# Reading the interface of a minibinder with an acetyltransferase-like enzyme

The target is an acetyltransferase-like enzyme of the isoleucine patch superfamily from Actinomycetospora, possibly just one domain of it. The site is built mostly from strands and loops, where nonpolar side chains lie among charged ones. An 84-residue minibinder meets it chiefly through helices 2 and 4.

Target sequence: MTRPVRGPLARRLHTLVWLLPASPMKNRLLRRFGHVVARSASLGSCLVPSLVHLHAGERAFVASGNFIRGVAELVLGDDAIIGPWNILTAHPAFQHEGENGVLWMGAHALITSRHSIDCSGTVVLGAFSSIAGHDTQVLSHELDFDGPAQTCAHIEIGDHSFVGTRCTVLSGARLPDRSALAAGSVLRRAPVEHAGLYTGSPARHKQLLDGAWFHRPVGPTRSLRDHAGVLLPGAF

Starting binder: MIDEIIKLLEEKAEKSDSALVYQALKEVEKYKEEKKKKGKEKEIKKIYKYYKKGKLNNKQFYINLAYLLEGGNKEYWEKMRVKL

This is the structural model for those sequences.
């Protein structure tokens, strides 16, 4: 269903509702703005000057302290998690005729904290994928020097894939399913390659990678071990 | 109906770099192959009917299909509903 752009009063009220702490009342109020919010979703206090449409699945979780501006669709699968202090933006001008302005998070997808995601060209985080650590920038929007013009292209992080801390993911980039992007890497548009470990600037396939993490039954990794390898009691 | 939707999405995928088309196609193909997820045909039919009537644009069609059918965990997507 297409959502009309909100008038000035409705935008201000919507922003105020988003600032409320997570509660069933907040969820009900957000539904009145046209959002689809599952009963068990928990939507923390966030600064949301503009977000046209939220789909939040069962047990979807958005921590407090996020900033969301210009996004057309934020789609959270069941058990998807957005941690605190992320910046989620999109340029609205790309949204009139296309498939742009979407941040899609599949079931059990995870964004930890202090990341910046520009989904002007739409960003898809597949089921069980993770934007982990801190300080990753996912930038689906860029300047074409030859036009000159601002442009965008879609970014995809595949199912069961891991993005390490402090990465840069550029317009048109694709990380295959069951893959990891090593910390500090720059992933850009490139021909599709095999699953495995990607590293470097620009990131390239380095080796095959497997492990129990890729087969886990839930998104968060709760097991903790100390420096000596001893399993500790975990908490999420 | 499901095969008709798959053919449509495959055609869209050939013409577009859209990650959304890919996600929608992936979910519909999984739905067709997975016996445990049968029983969503009514909701899929509604989404498809609205799309054919022009009530949903391409983006909304892909999102609603994928959202309805999405799930890496079998137990959770049975509860997911897309309001139209």
């Amino acid at each position: 269903m297409t959502r009309p752009v909100r008038g000035p009063l409705a935008r201000r009220l919507h922003t105020l509702v988003w600032l409320l702490p997570a509660s069933p009342m907040k969820n009900r109020l957000l539904r009145r703005f046209g959002h689809v919010v599952a009963r068990s979703a928990s939507l923390g206090s966030c600064l949301v000057p503009s977000l046209v449409h939220l789909h939040a699945g069962e047990r979807a979780f958005v921590a407090s302290g996020n900033f969301i501006r210009g996004v057309a669709e934020l789609v959270l699968g069941d058990d998807a998690i957005i941690g605190p202090w992320n910046i989620l933006t999109a340029h609205p001008a790309f949204q009139h005729e296309g498939e742009n302005g979407v941040l899609w998070m599949g079931a059990h997808a995870l964004i930890t904290s202090r990341h910046s995601i520009d989904c002007s060209g739409t960003v898809v985080l597949g089921a069980f994928s993770s934007i982990a650590g801190h300080d990753t920038q996912v930038l689906s929007h860029e300047l074409d020097f030859d036009g000159p013009a601002q442009t965008c292209a879609h970014i995809e992080i595949g199912d069961h894939s891991f993005v390490g801390t402090r990465c840069t993911v550029l317009s048109g980039a694709r990380l295959p399913d069951r893959s990891a992007l090593a910390a500090g890497s720059v992933l850009r548009r490139a021909p599709v390659e095999h699953a495995g470990l990607y590293t470097g600037s620009p990131a390239r396939h380095k080796q095959l990678l497997d492990g129990a993490w890729f087969h886990r039954p839930v998104g968060p990794t709760r097991s903790l071990r100390d420096h000596a390898g001893v399993l500790l009691p975990g908490a999420f | 109906m499901i095969d008709e939707i798959i053919k449509l999405l495959e055609e869209k995928a050939e013409k577009s770099d859209s990650a959304l088309v890919y996600q929608a196609l992936k979910e519909v193909e999984k739905y067709k192959e997975e016996k445990k997820k049968k029983g969503k045909e009514k909701e899929i039919k509604k989404i498809y009917k609205y799309y054919k009537k022009g009530k949903l644009n391409n983006k909304q069609f892909y999102i609603n299909l994928a959202y309805l059918l999405e799930g890496g965990n079998k137990e959770y997507w049975e509860k997911m509903r897309v309001k139209l």

All structures and binding outcomes here are computer predictions, not measurements. Each design is compared with the reference, the best design so far, which at first is the starting binder.

## Helix 4 and the loops

What follows from aspartate in place of the binder's Glu70, which rests on the target's Gly106 and Ala107 and hydrogen-bonds to the Ala107 backbone? Predicted binding is weaker, and no reliable pose emerges. Aspartate keeps the charge but is one carbon shorter, so reach may matter in this setting.

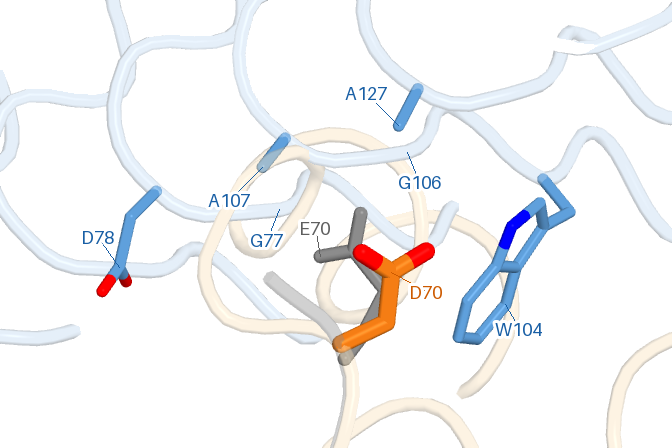
Aspartate (orange) in place of Glu70 (gray), overlaid on the reference pose near the target's Gly106 and Ala107 (blue). In every panel, a dashed line is a polar contact in that particular model; the description keeps to bonds found in a majority of the models.

The binder's Tyr67 lies against the target's His55, Gly57 and Trp104. How does tryptophan in its place fare? The mutation is predicted to be damaging. The model cannot place this design with confidence, so no contacts show how the larger ring sits.

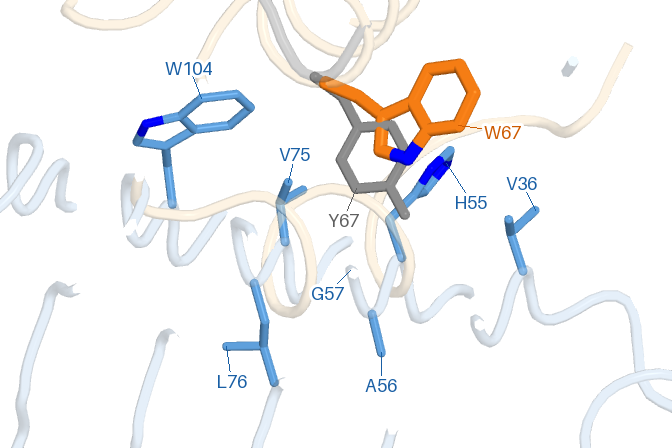
Tryptophan in place of Tyr67, overlaid on the reference pose by the target's His55, Gly57 and Trp104.

What about methionine in place of Ser18 together with isoleucine in place of Gly71? In the binder's loops, Ser18 hydrogen-bonds to the target's Glu99, while Gly71 has no lasting contact. Predicted binding weakens, and the pose is uncertain. Losing the serine hydroxyl or the glycine's flexibility could be responsible, but the pair cannot be separated.

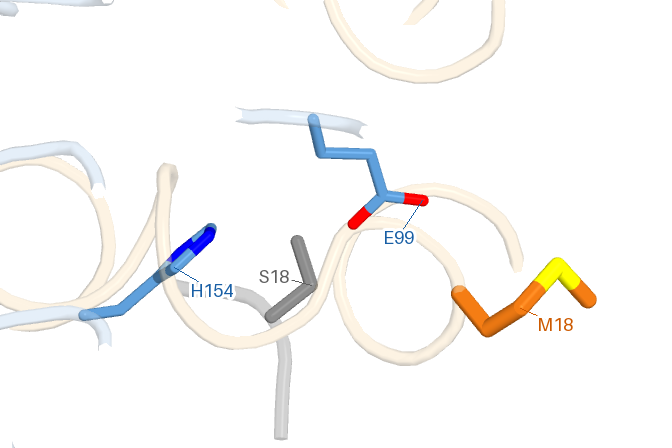
Methionine in place of Ser18, overlaid on the reference pose near the target's Glu99 and His154.

The binder's Ala66 sits against the target's Trp104. What does glutamate in its place do? It is predicted to be damaging, with no dependable pose. A longer, charged side chain is plausibly a poor fit where a methyl group meets an aromatic ring.

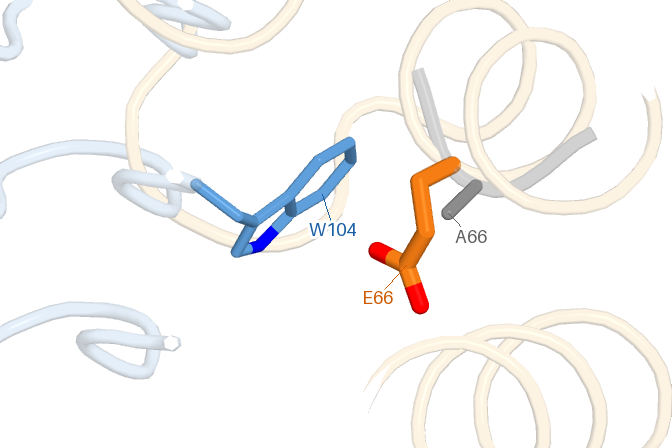
Glutamate in place of Ala66, overlaid on the reference pose beside the target's Trp104.

And asparagine in place of Ala66, at that same contact with the target's Trp104? Predicted binding is weaker here too, and the pose is again unsettled. Asparagine is neutral, so charge alone cannot explain both results; added size or polarity might.

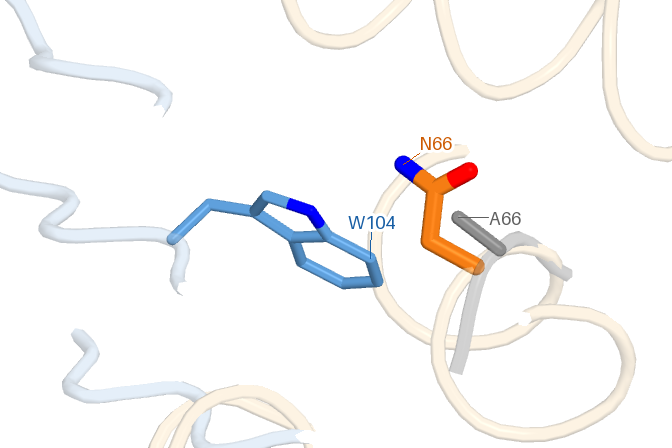
Asparagine in place of Ala66, overlaid on the reference pose beside the target's Trp104.

## Helix 2 and the surface around the target's Glu99

On binder helix 2, Tyr22 leans on the target's Glu156. What comes of arginine in its place? Predicted binding is much stronger, and this design becomes the reference. Arg22 forms a salt bridge with Glu156 and lies against the target's Arg174. The new charge pair apparently outweighs both the nearby like charge and two lost binder contacts: Asp17's backbone hydrogen bond to Arg174, and Gln23's contact with the target's Val124.

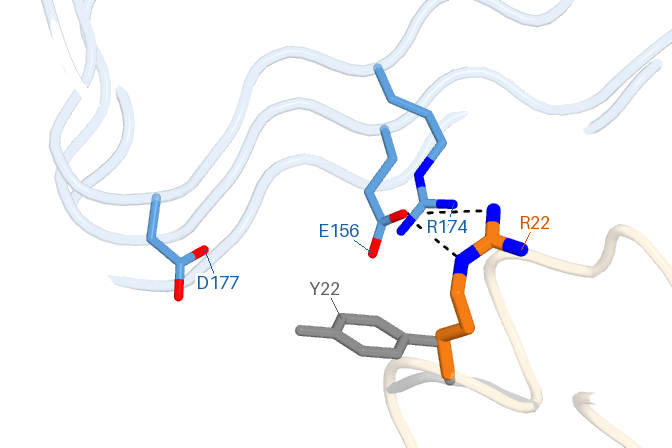
Arginine in place of Tyr22, with the target's Glu156, Arg174 and Asp177.

The binder's Leu20 nestles among the target's Glu99, Val102 and Thr122. How does asparagine in its place compare? It is predicted to be severely damaging, and the model finds no trustworthy pose. A small polar amide probably cannot supply the nonpolar packing that leucine provides.

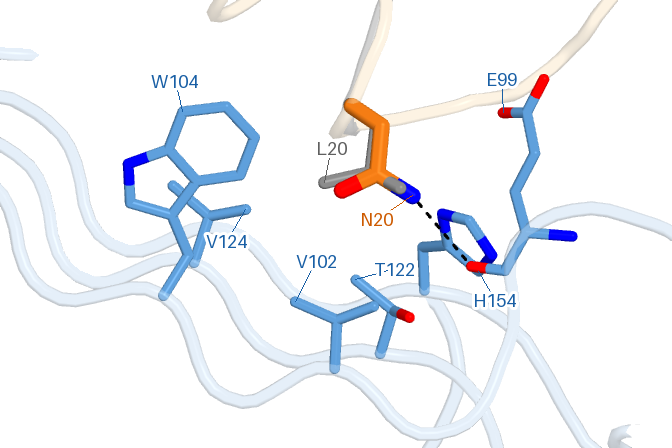
Asparagine in place of Leu20, near the target's Glu99, Val102 and Thr122.

What happens with aspartate in place of the binder's Tyr62, whose side chain rests on the target's Glu99? Predicted binding is weaker. Asp62 brings its negative charge close to Glu99, so the design likely trades useful ring packing for repulsion.

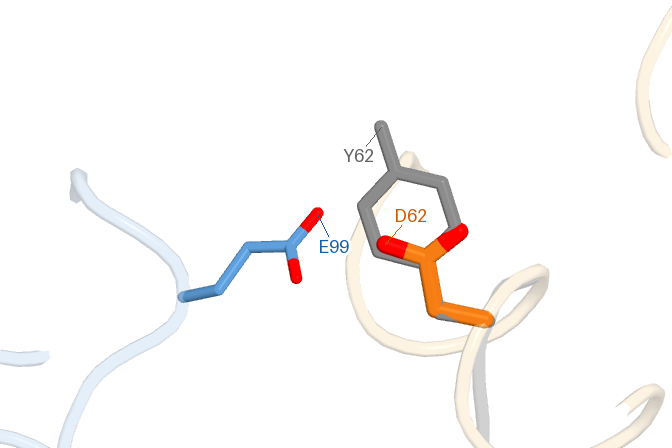
Aspartate in place of Tyr62, beside the target's Glu99.

What if the binder takes phenylalanine in place of Arg22 and arginine in place of Lys59? Arg22 pairs with the target's Glu156 and touches Arg174; Lys59 lies along the target's Glu99 and Val102 and hydrogen-bonds to the Asn100 backbone. Predicted binding is far weaker, without a credible pose. Phenylalanine cannot form the salt bridge, which makes it a reasonable suspect, but the bulkier tip of Arg59 may also contribute.

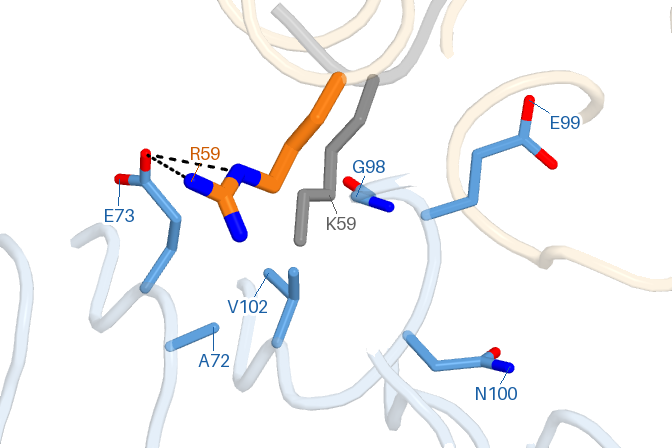
Arginine in place of Lys59, near the target's Glu99, Asn100 and Val102.

## Helix 5 and the strands around the target's Trp104

On binder helix 5, Tyr76 covers the target's Val36, Val37 and Ala38. What is the effect of arginine in its place? The mutation is predicted to be tolerated, with little change, and the reference stands. Arg76 makes salt bridges to the target's Glu58 and Asp78, while the binder's Tyr67 loses touch with Gly57. The new charge pairs seem only to offset the packing given up.

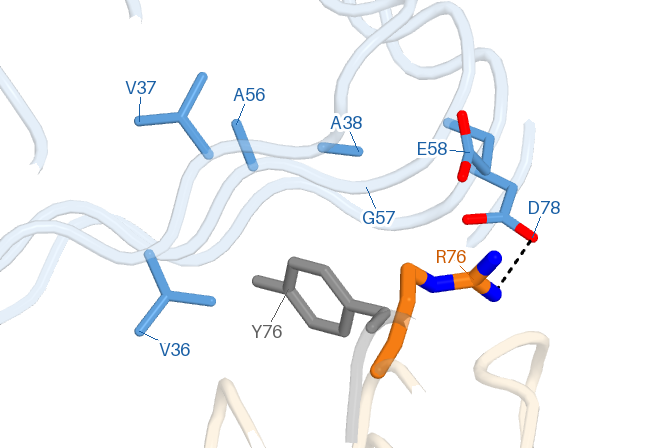
Arginine in place of Tyr76, with the target's Val36, Val37, Ala38, Glu58 and Asp78.

With Arg22 now in the binder, how does tryptophan in place of Tyr67 fare? The tyrosine here touches the target's Gly57 and Trp104. Predicted binding is stronger, and the mutation joins the reference. Trp67 spreads over the target's Val36, His55, Ala56, Val75 and Trp104 and hydrogen-bonds to the Leu76 backbone. The binder's Lys55 also gains a backbone hydrogen bond with the target's Met1. Since the same mutation scored as damaging earlier, the broader ring may help only once Arg22 steadies the complex.

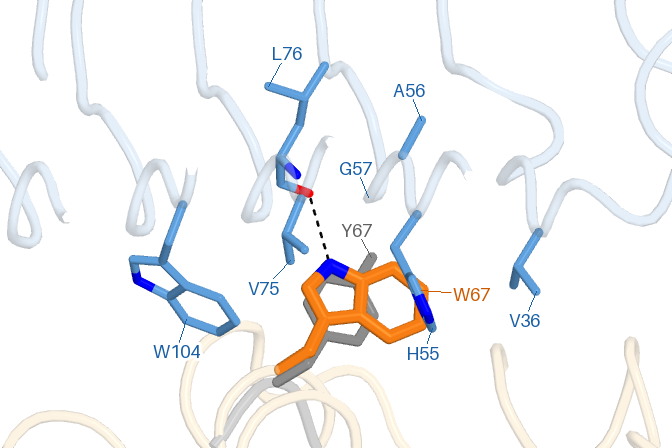
Tryptophan in place of Tyr67, among the target's Val36, His55, Val75, Leu76 and Trp104.

The binder's Ile63 contacts the target's His55, Glu73, Val75 and Val102. What does leucine in its place change? Predicted binding stays about the same, so isoleucine is retained. Leu63 meets the target's Trp104 instead. Binder Trp67 loses its contacts with Val36 and the Leu76 backbone, and Lys55 its bond to Met1. These losses leave the even result unexplained.

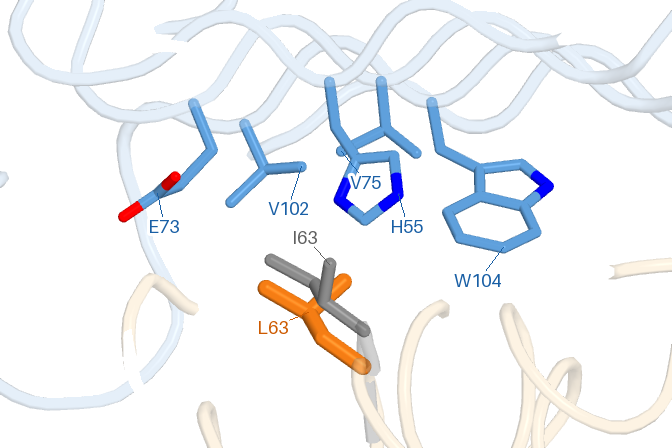
Leucine in place of Ile63, near the target's His55, Glu73, Val75, Val102 and Trp104.

## Along helices 2 and 4

What about alanine in place of Val28, a residue of binder helix 2 with no consistent target contact? It is predicted to be tolerated, and the reference is unchanged. Alanine makes no regular contact either, so the interface probably takes little notice.

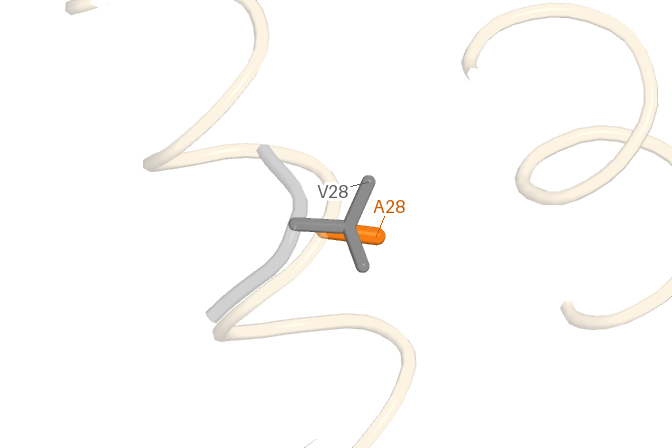
Alanine in place of Val28, with no target residue near enough to draw.

In the binder carrying Arg22 and Trp67, Glu70 still touches the target's Gly106 and Ala107 and bonds to the Ala107 backbone. How does aspartate in its place do here? Predicted binding is much weaker, and the pose cannot be trusted. As a lone mutation, the shorter acid again appears hard to accommodate.

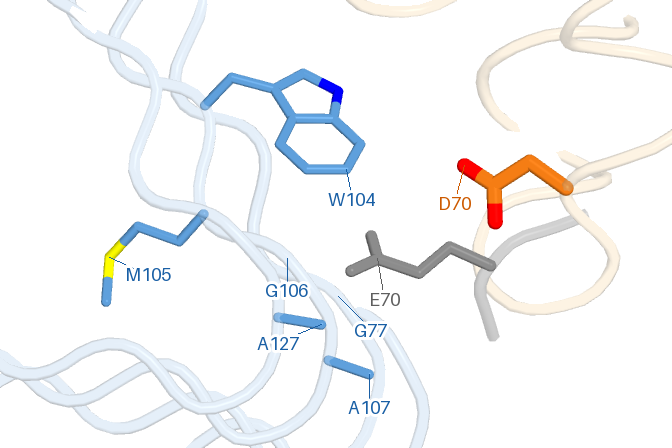
Aspartate in place of Glu70, near the target's Trp104, Gly106 and Ala107.

What results from arginine in place of the binder's Tyr62, which lies against the target's Glu99? The mutation is predicted to be damaging. The pose shifts, and Arg62 settles on the target's Trp104 rather than pairing with Glu99. The binder's Gln23, Asn57 and Asn58 gain contacts, but Leu20 leaves the target's Val102, and the hydrogen bonds to the Asn100 and Met1 backbones disappear. With either charge faring worse, the tyrosine ring seems to be what suits this position.

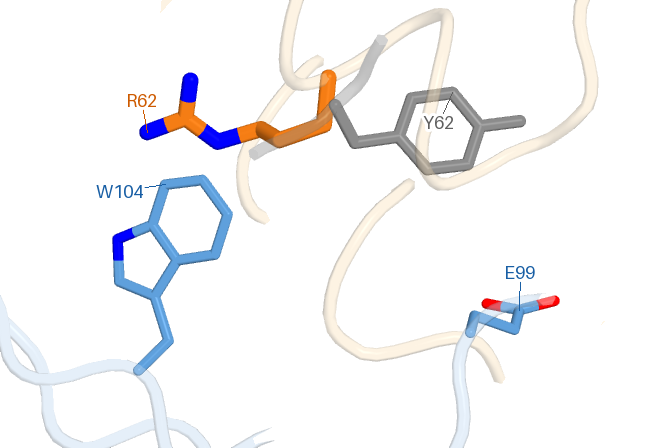
Arginine in place of Tyr62, with the target's Glu99 and Trp104.

What if the binder has asparagine in place of Glu27 along with aspartate in place of Glu70? Glu27, on helix 2, has no stable contact; Glu70 holds the target's Gly106 and Ala107. Together they are predicted to be advantageous, and both enter the reference. Asp70 keeps the glutamate's packing and backbone hydrogen bond, while Asn27 only grazes the target's Trp104. Binder Gln23 regains Val124, and the hydrogen bonds from Lys55 and Gln60 to the target's Met1 are lost.

Asp70 alone was far worse against the same reference, so Asn27 makes the difference in this pair, although it is never tested alone. Its faint contact hardly explains the reversal, which also shows that aspartate can reach Ala107.

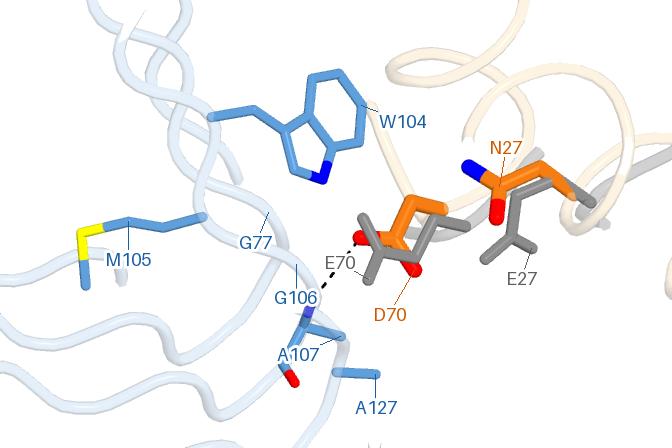
Asparagine in place of Glu27 and aspartate in place of Glu70, with the target's Trp104, Gly106 and Ala107.

How does the binder fare with glutamate in place of Lys36 and methionine in place of Ala66? Lys36 is a loop residue without persistent contacts, and Ala66 abuts the target's Trp104. Predicted binding is far weaker. Met66 still touches Trp104 and Glu36 makes no regular contact, but the binder adopts a different pose. Crowding at position 66 would fit the glutamate and asparagine results there, though the charge reversal at 36 may share the blame.

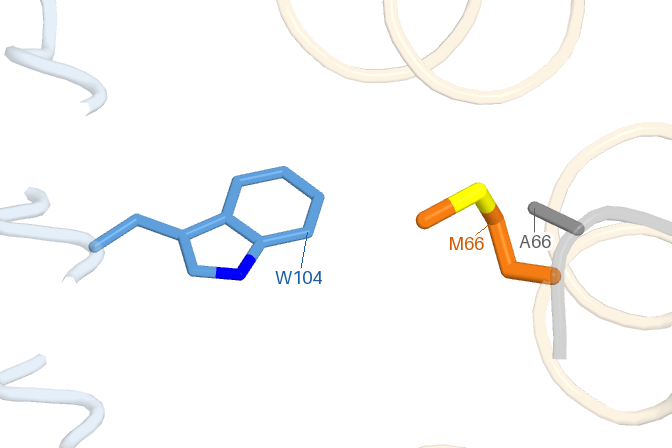
Methionine in place of Ala66 by the target's Trp104, with the earlier binder overlaid on the new pose.

## What the target wants from a binder

The best design carries Arg22, Asn27, Trp67 and Asp70. Its predicted binding is far stronger than the starting binder's, and its interface is modelled with confidence.

Final binder: MIDEIIKLLEEKAEKSDSALVRQALKNVEKYKEEKKKKGKEKEIKKIYKYYKKGKLNNKQFYINLAWLLDGGNKEYWEKMRVKL

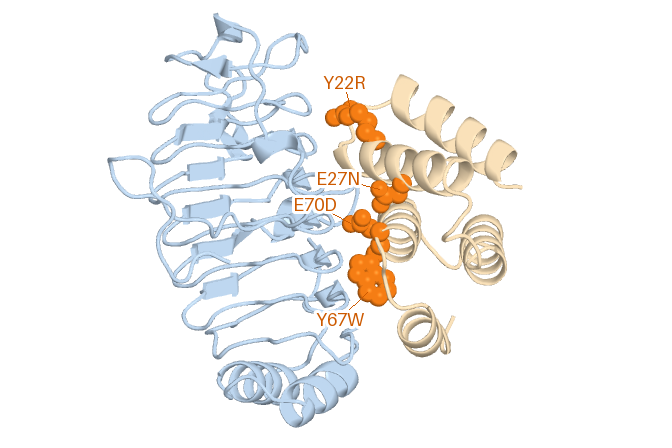
The final complex, with the target pale blue, the binder pale orange and the mutated side chains as orange spheres.

On binder helix 2, the predictions favor arginine at 22 to pair with the target's Glu156, and nonpolar leucine at 20 against Val102 and Thr122. The binder's Ala19 on Val124 and His154, and its Lys26 bridging Asp159 and Asp177, also contribute contacts but are untested.

On helix 4, they favor tyrosine at 62 against the target's Glu99, isoleucine or leucine at 63, and small alanine at 66 beside Trp104. With Arg22 present, tryptophan at 67 is preferred for the patch around the target's His55 and Val75. Position 70 carries an acid that bonds to the target's Ala107 backbone, with aspartate favored only alongside Asn27. Positions 28 and 76 accept the substitutes tried.

The predictions argue against a polar amide at 20, a charge at 62 and larger side chains at 66. They also advise against judging a mutation apart from its background, since both Trp67 and Asp70 depend on the rest of the binder.